# An antibody Fv against a gamma-butyrobetaine hydroxylase-like domain

The starting design is an antibody Fv whose loops lie across strands of its target, a gamma-butyrobetaine hydroxylase-like N-terminal domain-containing protein from Alphaproteobacteria.

Target: MSSNRNKKKYPLEISYSKKNKTLTVFFSNDENYKLSAEYLRISSPSAEVQTHNPQTRLFVPGKRYVDISNIEKVGNYAIRIVFNDGHDTGIYTWEYLYELGSDFEKNWNTYTKGLEKRNLSRELG

Starting design: VH: QVQLVQSGAEVKKPGASVKVSCKASGYSFRNAVDHWVRQAPGQGLEWMGTIYPYTGRANYAQKFQGRVSMTRDTSTSTVYMELSSLRYEDTAVYYCARQVWGDGDDFKWSSSFSRWYWGQGTLVTVSS VL: QSVLTQPASVSGSPGQSITISCTGTSSDVGDYYLVSWYQQHPGKAPKLMIYEDSNRPSGVSSRFSGSKSGNTASLTISGLQAEDEADYYCFSDAGIETYVFGGGTKLTVL

Predicted complex (target, then binder):
Amino acid sequence: MSSNRNKKKYPLEISYSKKNKTLTVFFSNDENYKLSAEYLRISSPSAEVQTHNPQTRLFVPGKRYVDISNIEKVGNYAIRIVFNDGHDTGIYTWEYLYELGSDFEKNWNTYTKGLEKRNLSRELG
Amino acid sequence: QVQLVQSGAEVKKPGASVKVSCKASGYSFRNAVDHWVRQAPGQGLEWMGTIYPYTGRANYAQKFQGRVSMTRDTSTSTVYMELSSLRYEDTAVYYCARQVWGDGDDFKWSSSFSRWYWGQGTLVTVSS
Amino acid sequence: QSVLTQPASVSGSPGQSITISCTGTSSDVGDYYLVSWYQQHPGKAPKLMIYEDSNRPSGVSSRFSGSKSGNTASLTISGLQAEDEADYYCFSDAGIETYVFGGGTKLTVL
């Protein structure tokens, strides 16, 4: 196999549970991550949420009950997630999904502290 | 399985437009993406763009940006490719092809699942 | 935009193995580059032979195999038969939500 980095950390299965509002990603290295629709929404890699520059990062409030209305396969490297709040500009690469799974505790703490600092809440809708 | 049936051959003049249809039977639109691919006489395959039949989201090759439009009609399970401002070099067989990654209403994808279906092709001839 | 380079033609004798190369330069969608291979006989729609570098669809002979090393994908046909004479195209992601075909390789069975 020719792409060693991708083959070690690429998904073997991806599924979404509407009941639990969770995306399950089973990776080739036997790691299995469950990612909530809320976590995916607030972590969207779109320009409106972009996280590469801390000064421009958005801490999106009010997404506790968001759901996913559709998921599209994008090429052989990603999925697009369409949320029921109309947000559909995020393309989640296999590498990014892995990062979201492995860094959940760090990312979630950063998010909740960011909301708290700004007097915002997960419950706004 | 999925069967794709395209509209019949067309002869057009330079400057006109053509709209080719691709009617699907079988699986739902939800877990699929349609590609449009053309082949000029004696030439190779050329990717033109995609459309997601469930949402209507379309993406076009840069070469065709501004001249191509891809749409769908969910009630008839049909996708369309329209190419405008036709030139002689647009003479080609136009194919629709559907990639299916799942067969249910919920998103489920597996690395071992890939199904591709091709329409029979539609010859479009641009001549004066 | 990404380009996939294939030899214009290859030839082999019945019973031989041949390999068709497909060399890309695309790195703009992370560090992955997954290739499909299509067979096309004259006047016919293309037929998928290999997807995701090395997977064979149901109904495709095990004489066809795919591999990839670095930026070069390879389609290998063992035990060449007359009906393998056709054009072969590689196909890959070319960027965000875009795709490209290779130029095609005419296989002649002598």
């Amino acid at each position: 196999m020719s792409s060693n980095r991708n083959k070690k950390k690429y998904p073997l299965e991806i599924s979404y549970s509407k009941k639990n509002k969770t995306l399950t990603v089973f990776f080739s290295n036997d790691e299995n991550y469950k990612l909530s629709a809320e976590y995916l929404r607030i972590s969207s890699p779109s320009a409106e949420v972009q996280t590469h520059n801390p000064q421009t990062r958005l801490f999106v409030p009010g997404k506790r009950y968001v759901d996913i209305s559709n998921i599209e396969k994008v090429g052989n490297y990603a999925i697009r997630i369409v949320f029921n709040d109309g947000h559909d500009t995020g393309i989640y690469t296999w590498e990014y999904l892995y990062e979201l799974g492995s860094d959940f505790e760090k990312n979630w703490n950063t998010y909740t502290k960011g909301l708290e600092k700004r007097n915002l809440s997960r419950e706004l809708g | 399985q999925v069967q794709l049936v395209q509209s019949g051959a067309e002869v057009k003049k330079p400057g006109a437009s053509v709209k080719v249809s691709c009617k699907a039977s079988g699986y739902s639109f939800r877990n699929a993406v349609d590609h449009w691919v053309r082949q000029a006489p004696g030439q190779g395959l050329e990717w033109m763009g995609t459309i997601y039949p469930y949402t209507g989201r379309a993406n076009y090759a840069q070469k065709f940006q501004g001249r191509v439009s891809m749409t769908r009609d969910t009630s008839t399970s049909t996708v369309y490719m329209e190419l405008s401002s036709l030139r002689y070099e647009d003479t080609a067989v136009y194919y629709c092809a559907r990639q299916v990654w799942g067969d249910g209403d919920d998103f489920k994808w597996s690395s071992s699942f890939s199904r591709w279906y091709w329409g029979q092709g539609t010859l479009v001839t641009v001549s004066s | 935009q990404s380009v996939l380079t294939q030899p214009a033609s290859v030839s082999g004798s019945p019973g031989q193995s041949i390999t068709i190369s497909c060399t890309g330069t695309s790195s703009d969608v992370g560090d992955y580059y997954l290739v499909s291979w299509y067979q096309q006989h004259p006047g016919k729609a293309p037929k998928l032979m290999i997807y995701e570098d090395s997977n064979r669809p149901s109904g495709v002979s095990s004489r066809f195999s795919g591999s990839k090393s670095g930026n070069t994908a390879s389609l290998t046909i063992s035990g060449l038969q007359a009906e393998d004479e056709a054009d072969y195209y590689c196909f890959s992601d070319a960027g965000i939500e875009t795709y490209v075909f290779g130029g095609g390789t005419k296989l002649t069975v002598l």

Numbering is sequential along each chain, and binder residues are marked VH or VL. In CDR-H3, VH F107, W109 and S111 pair backbone to backbone with target Y16, I14 and L12. CDR-H2 gathers around target E72, while VL covers target V74 to Y77 and reaches R80.

All structures and outcomes here are computed predictions, not measurements. Each trial modifies the reference, the best design so far.

## Trial 1

Problem: Do VH Y to L at position 52, VH F to Q at 107 and VL S to E at 54 destabilize association?

Solution: Yes, predicted association is far less stable. VH L52 loses a hydrogen bond to target K73, VH Q107 loses packing against target I14 and I71, and the pose shifts. VL E54 makes no lasting contact, so the missing rings probably matter more.

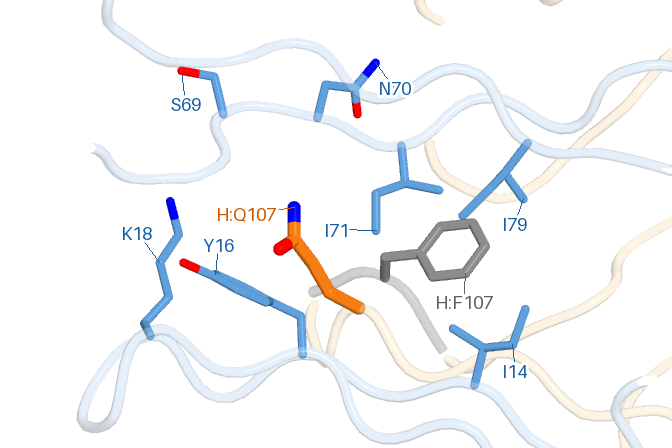
VH F to Q at position 107 (old gray, new orange), near target I14, Y16 and I71 (blue). Dashes in these pictures mark polar contacts in a single prediction; the text goes by what most predictions agree on, which may be fewer bonds.

## Trial 2

Problem: How does affinity compare with the reference after VL V to I at position 29 and Y to P at 32?

Solution: Predicted affinity matches closely, so the reference stays. In CDR-L1, VL position 29 remains unengaged, while VL P32 rests against target Y77, which tyrosine only grazes.

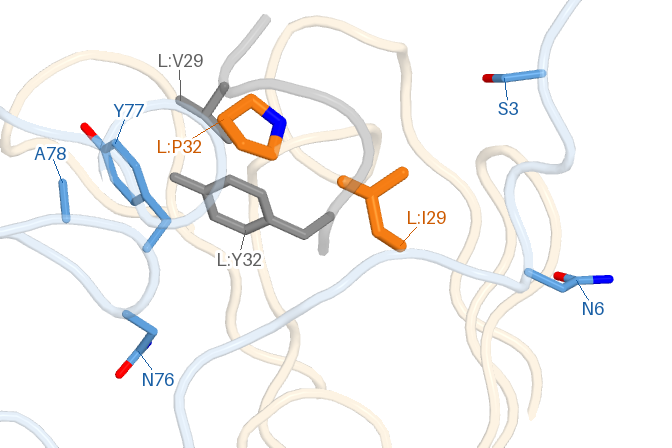
VL V to I at position 29 and Y to P at 32, near target N76 and Y77.

## Trial 3

Problem: What is the expected effect of VH F to K at position 107, VH S to N at 110 and VL Y to H at 32?

Solution: Binding is expected to diminish. VH N110 hydrogen-bonds to target E13 and VL H32 meets target K8, but VH K107 leaves target I14 and I71 as the pose moves. Charged lysine plausibly suits that hydrophobic patch poorly.

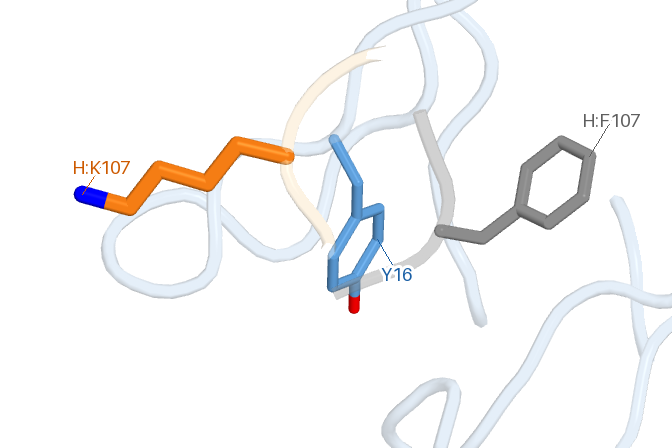
VH F to K at position 107 near target Y16, with the old binder overlaid on the new pose.

## Trial 4

Problem: What's the verdict on VH W to Y at position 101, VL D to R at 31 and VL Y to P at 33?

Solution: Favourable: predicted binding improves, making this the reference. VH Y101 hydrogen-bonds to target K73's backbone, VL R31 forms a salt bridge with target E95, and VL P33's backbone bonds to target N76. Any of these polar links could contribute.

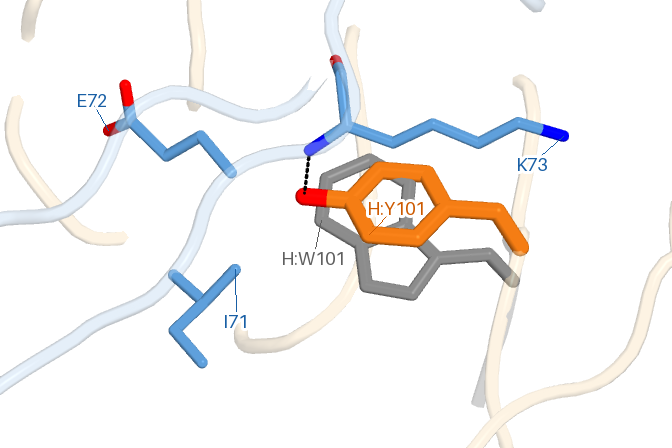
VH W to Y at position 101, near target E72 and K73.

## Trial 5

Problem: Would a variant with VH R to Y at position 57 and W to V at 109 outcompete the reference?

Solution: No, it is predicted to lose. Neutral VH Y57 forfeits salt bridges to target E72 and D88. Smaller VH V109 keeps its backbone bond but lies against target K73 instead of I14. Either loss may matter.

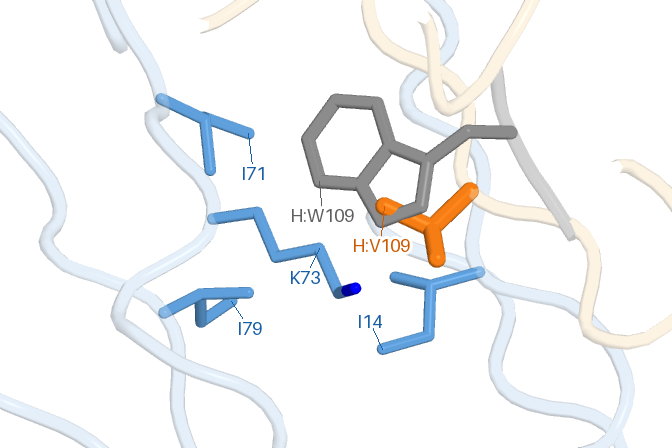
VH W to V at position 109, near target I14 and K73.

## Trial 6

Problem: Is binding increased, decreased or unchanged by VH F to H at position 107, VL D to S at 93 and VL G to Y at 95?

Solution: Essentially unchanged in the prediction; the reference stays. VH H107 retains contact with target I71, unlike glutamine or lysine, suggesting that a ring fits here. VL S93 bonds to target N76 instead of G75, and VL Y95 loses a backbone bond to target Y77.

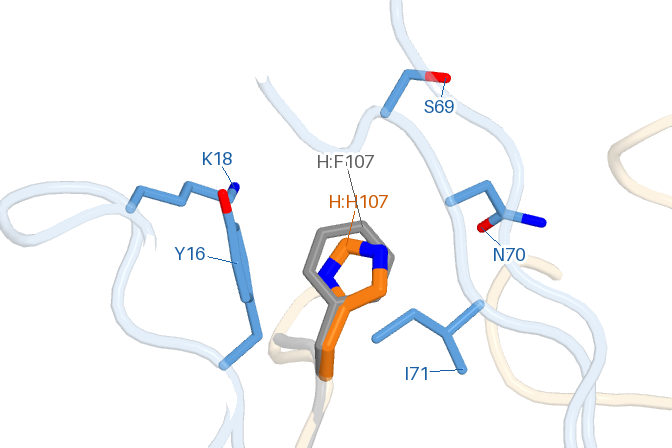
VH F to H at position 107, near target Y16, N70 and I71.

## Trial 7

Problem: Do VH V to N at position 33, VH Q to E at 99 and VL L to A at 34 make association less stable?

Solution: No, modelled association is more stable, and this becomes the reference. VH N33 hydrogen-bonds to target K73's backbone while VH E99 pairs with its charge. VL A34 still touches target N76. Engaging the lysine plausibly helps, though no change is isolated.

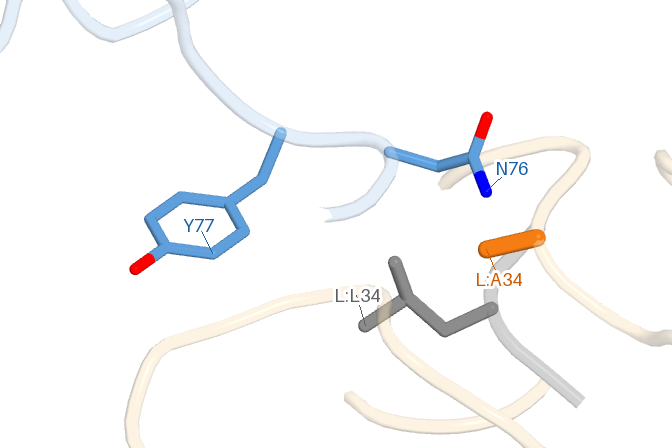
VL L to A at position 34, near target N76 and Y77.

## Trial 8

Problem: How does affinity compare after VH R to K at position 30, VH R to I at 57 and VL D to N at 28?

Solution: Computed affinity closely matches the reference, which stays. VH K30 drops hydrogen bonds to target S69 and N70, and VH I57 drops the salt bridge to target D88, so these links seem dispensable. VL N28 makes no stable contact.

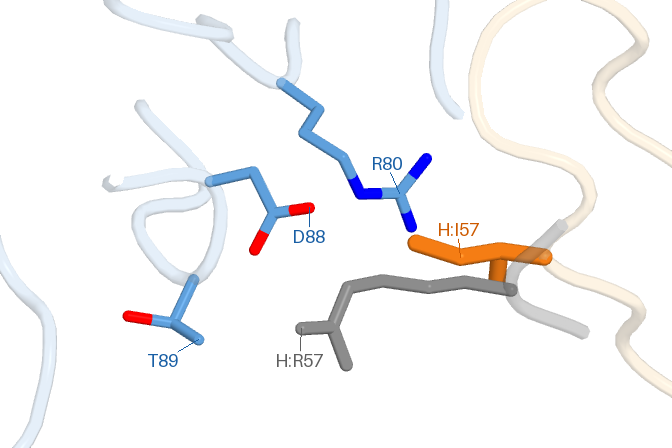
VH R to I at position 57, near target R80 and D88.

## Trial 9

Problem: What effect is expected from VH N to F at position 33, VH K to L at 108 and VL P to V at 33?

Solution: Binding is expected to diminish greatly. VH F33 loses the hydrogen bond to target K73, VH L108 loses a salt bridge to target E13, and VL V33 touches target N76 instead of Y10. The pose shifts, and new packing apparently cannot compensate.

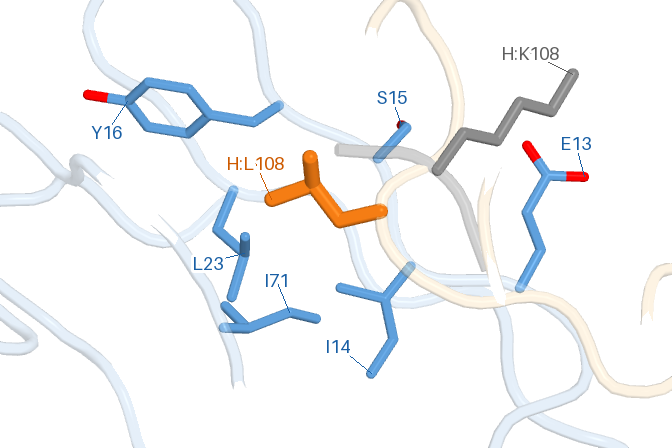
VH K to L at position 108, near target E13, Y16 and I71.

## Trial 10

Problem: What's the verdict on VL D to N at position 28 and A to G at 34?

Solution: Favourable: predicted binding improves, and both carry forward. VL G34 makes a backbone hydrogen bond to target N76, perhaps because glycine allows a closer approach. VL N28 remains unengaged, though an indirect contribution is possible.

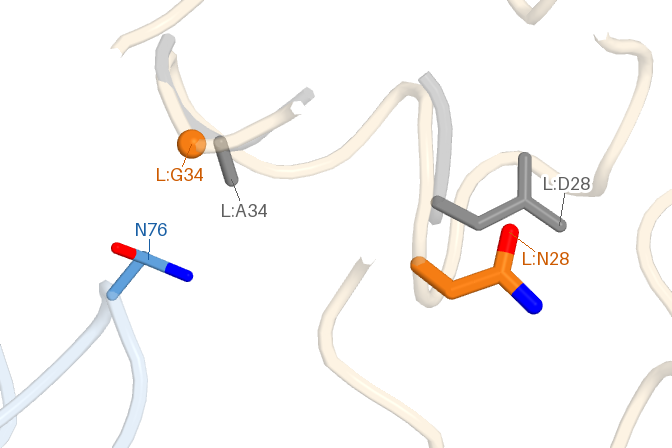
VL D to N at position 28 and A to G at 34, with target N76.

## Trial 11

Problem: Would a variant with VH S to N at position 111 and VL Y to H at 32 outcompete the reference?

Solution: Plausibly not; predictions look evenly matched, so the reference stays. VH N111 preserves backbone pairing with target L12. VL H32 covers less surface, but its polar ring still meets target Y77 and W94 and hydrogen-bonds to E95.

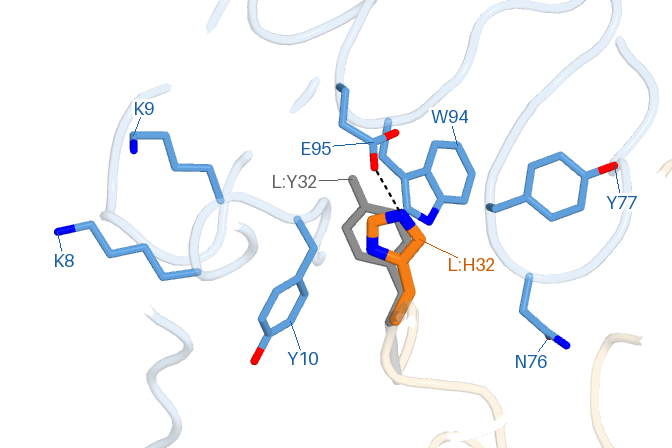
VL Y to H at position 32, near target Y77, W94 and E95.

## Trial 12

Problem: Is binding increased, decreased or unchanged by VH R to H at position 57, VL Y to W at 32 and VL E to F at 97?

Solution: Predicted binding is sharply decreased. VH H57 hydrogen-bonds to target E72 and D88, replacing a salt bridge. VL W32 loses the hydrogen bond to target E95, and VL F97 the salt bridge to target R80. Their packing survives, suggesting that bulk cannot replace polar pairing.

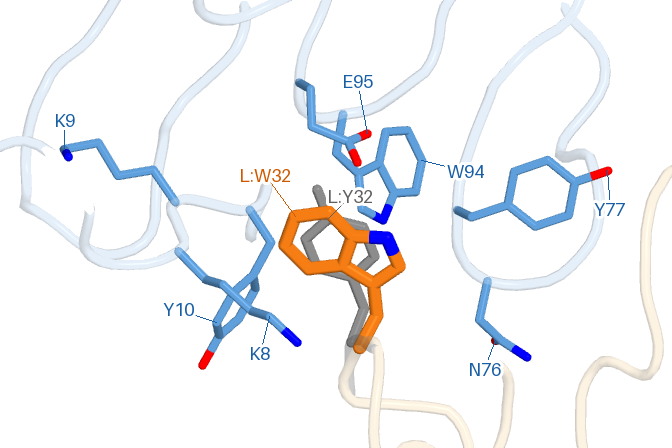
VL Y to W at position 32, near target Y10, W94 and E95.

## Trial 13

Problem: Do VL P to Y at position 33 and D to E at 93 destabilize association?

Solution: Yes, modelled association is far less stable. VL Y33 trades contact with target Y10 for a backbone bond to N76, while VL E93 keeps aspartate's partners. Proline may help shape CDR-L1, but the contacts do not explain so large a drop.

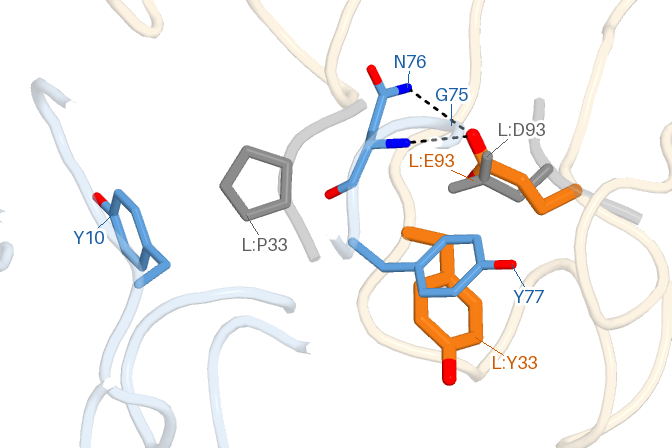
VL P to Y at position 33 and D to E at 93, near target Y10 and N76.

## Trial 14

Problem: How does affinity compare after VH T to M at position 55, VL R to Y at 31 and VL E to A at 97?

Solution: Predicted affinity falls short of the reference. Lacking a hydroxyl, VH M55 releases target E72. VL Y31 and A97 lose salt bridges to target E95 and R80, respectively. Each loss could contribute.

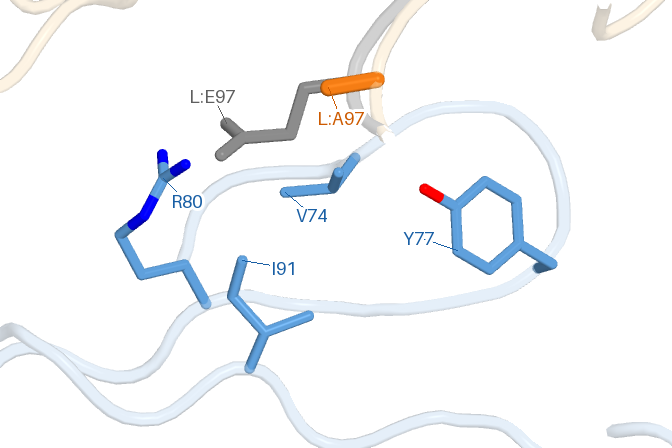
VL E to A at position 97, near target V74, R80 and I91.

## Trial 15

Problem: What is the expected effect of VH Y to H at position 52, VH Y to P at 54 and VL R to F at 31?

Solution: Binding is expected to diminish. VH H52 gains a bond to target N70 but leaves V74, VH P54 merely brushes target N70, and VL F31 cannot pair with target E95's charge. The losses apparently outweigh the gain.

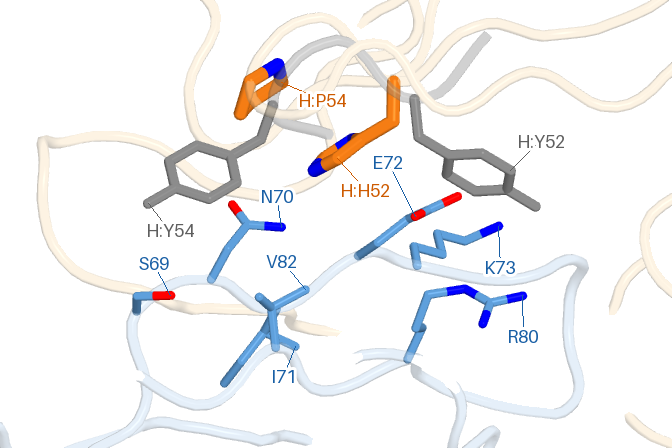
VH Y to H at position 52 and Y to P at 54, near target N70 and E72.

## Trial 16

Problem: What's the verdict on VH Y to S at position 101, VL R to M at 31 and VL E to D at 97?

Solution: Unfavourable, with weaker predicted binding. VH S101 scarcely reaches target K73, and VL M31 loses target E95. Shorter VL D97 keeps the salt bridge to target R80 but releases Y77 and I91, so reach may matter alongside charge.

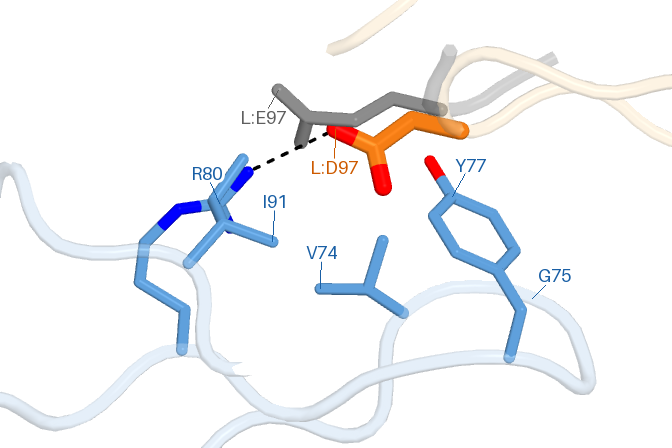
VL E to D at position 97, near target V74, Y77 and R80.

## What this target wants

The best design comes from trial 10 and inherits the changes of trials 4 and 7. It is predicted to bind far better than the start, with a confidently modelled interface.

Final design: VH: QVQLVQSGAEVKKPGASVKVSCKASGYSFRNANDHWVRQAPGQGLEWMGTIYPYTGRANYAQKFQGRVSMTRDTSTSTVYMELSSLRYEDTAVYYCAREVYGDGDDFKWSSSFSRWYWGQGTLVTVSS VL: QSVLTQPASVSGSPGQSITISCTGTSSNVGRYPGVSWYQQHPGKAPKLMIYEDSNRPSGVSSRFSGSKSGNTASLTISGLQAEDEADYYCFSDAGIETYVFGGGTKLTVL

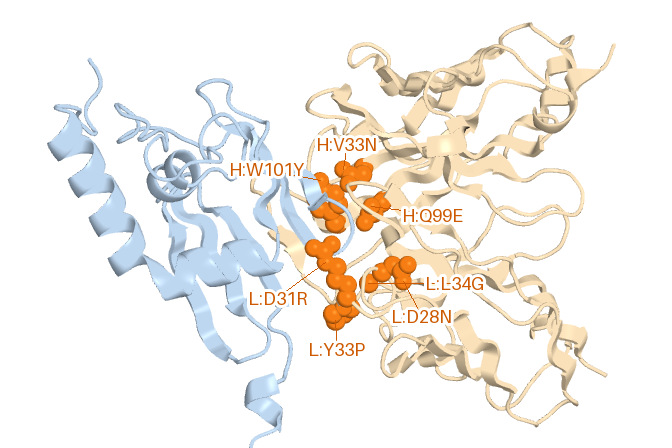
The final complex, target pale blue and binder pale orange, with changed side chains as orange spheres.

The predictions favour CDR-H3 backbone pairing along target L12 to Y16, supported by rings at VH 107 and 109. They favour polar partners for target K73: VH N33, E99 and Y101. In VL, they favour R31 opposite target E95, tyrosine or histidine at 32, proline at 33, glycine at 34 and E97 opposite target R80.

Because changes come in groups, these preferences are inferences. The predictions argue against glutamine or lysine at VH 107, removing the CDR-H2 tyrosines, and trading the polar partners of target K73, R80 and E95 for hydrophobic side chains.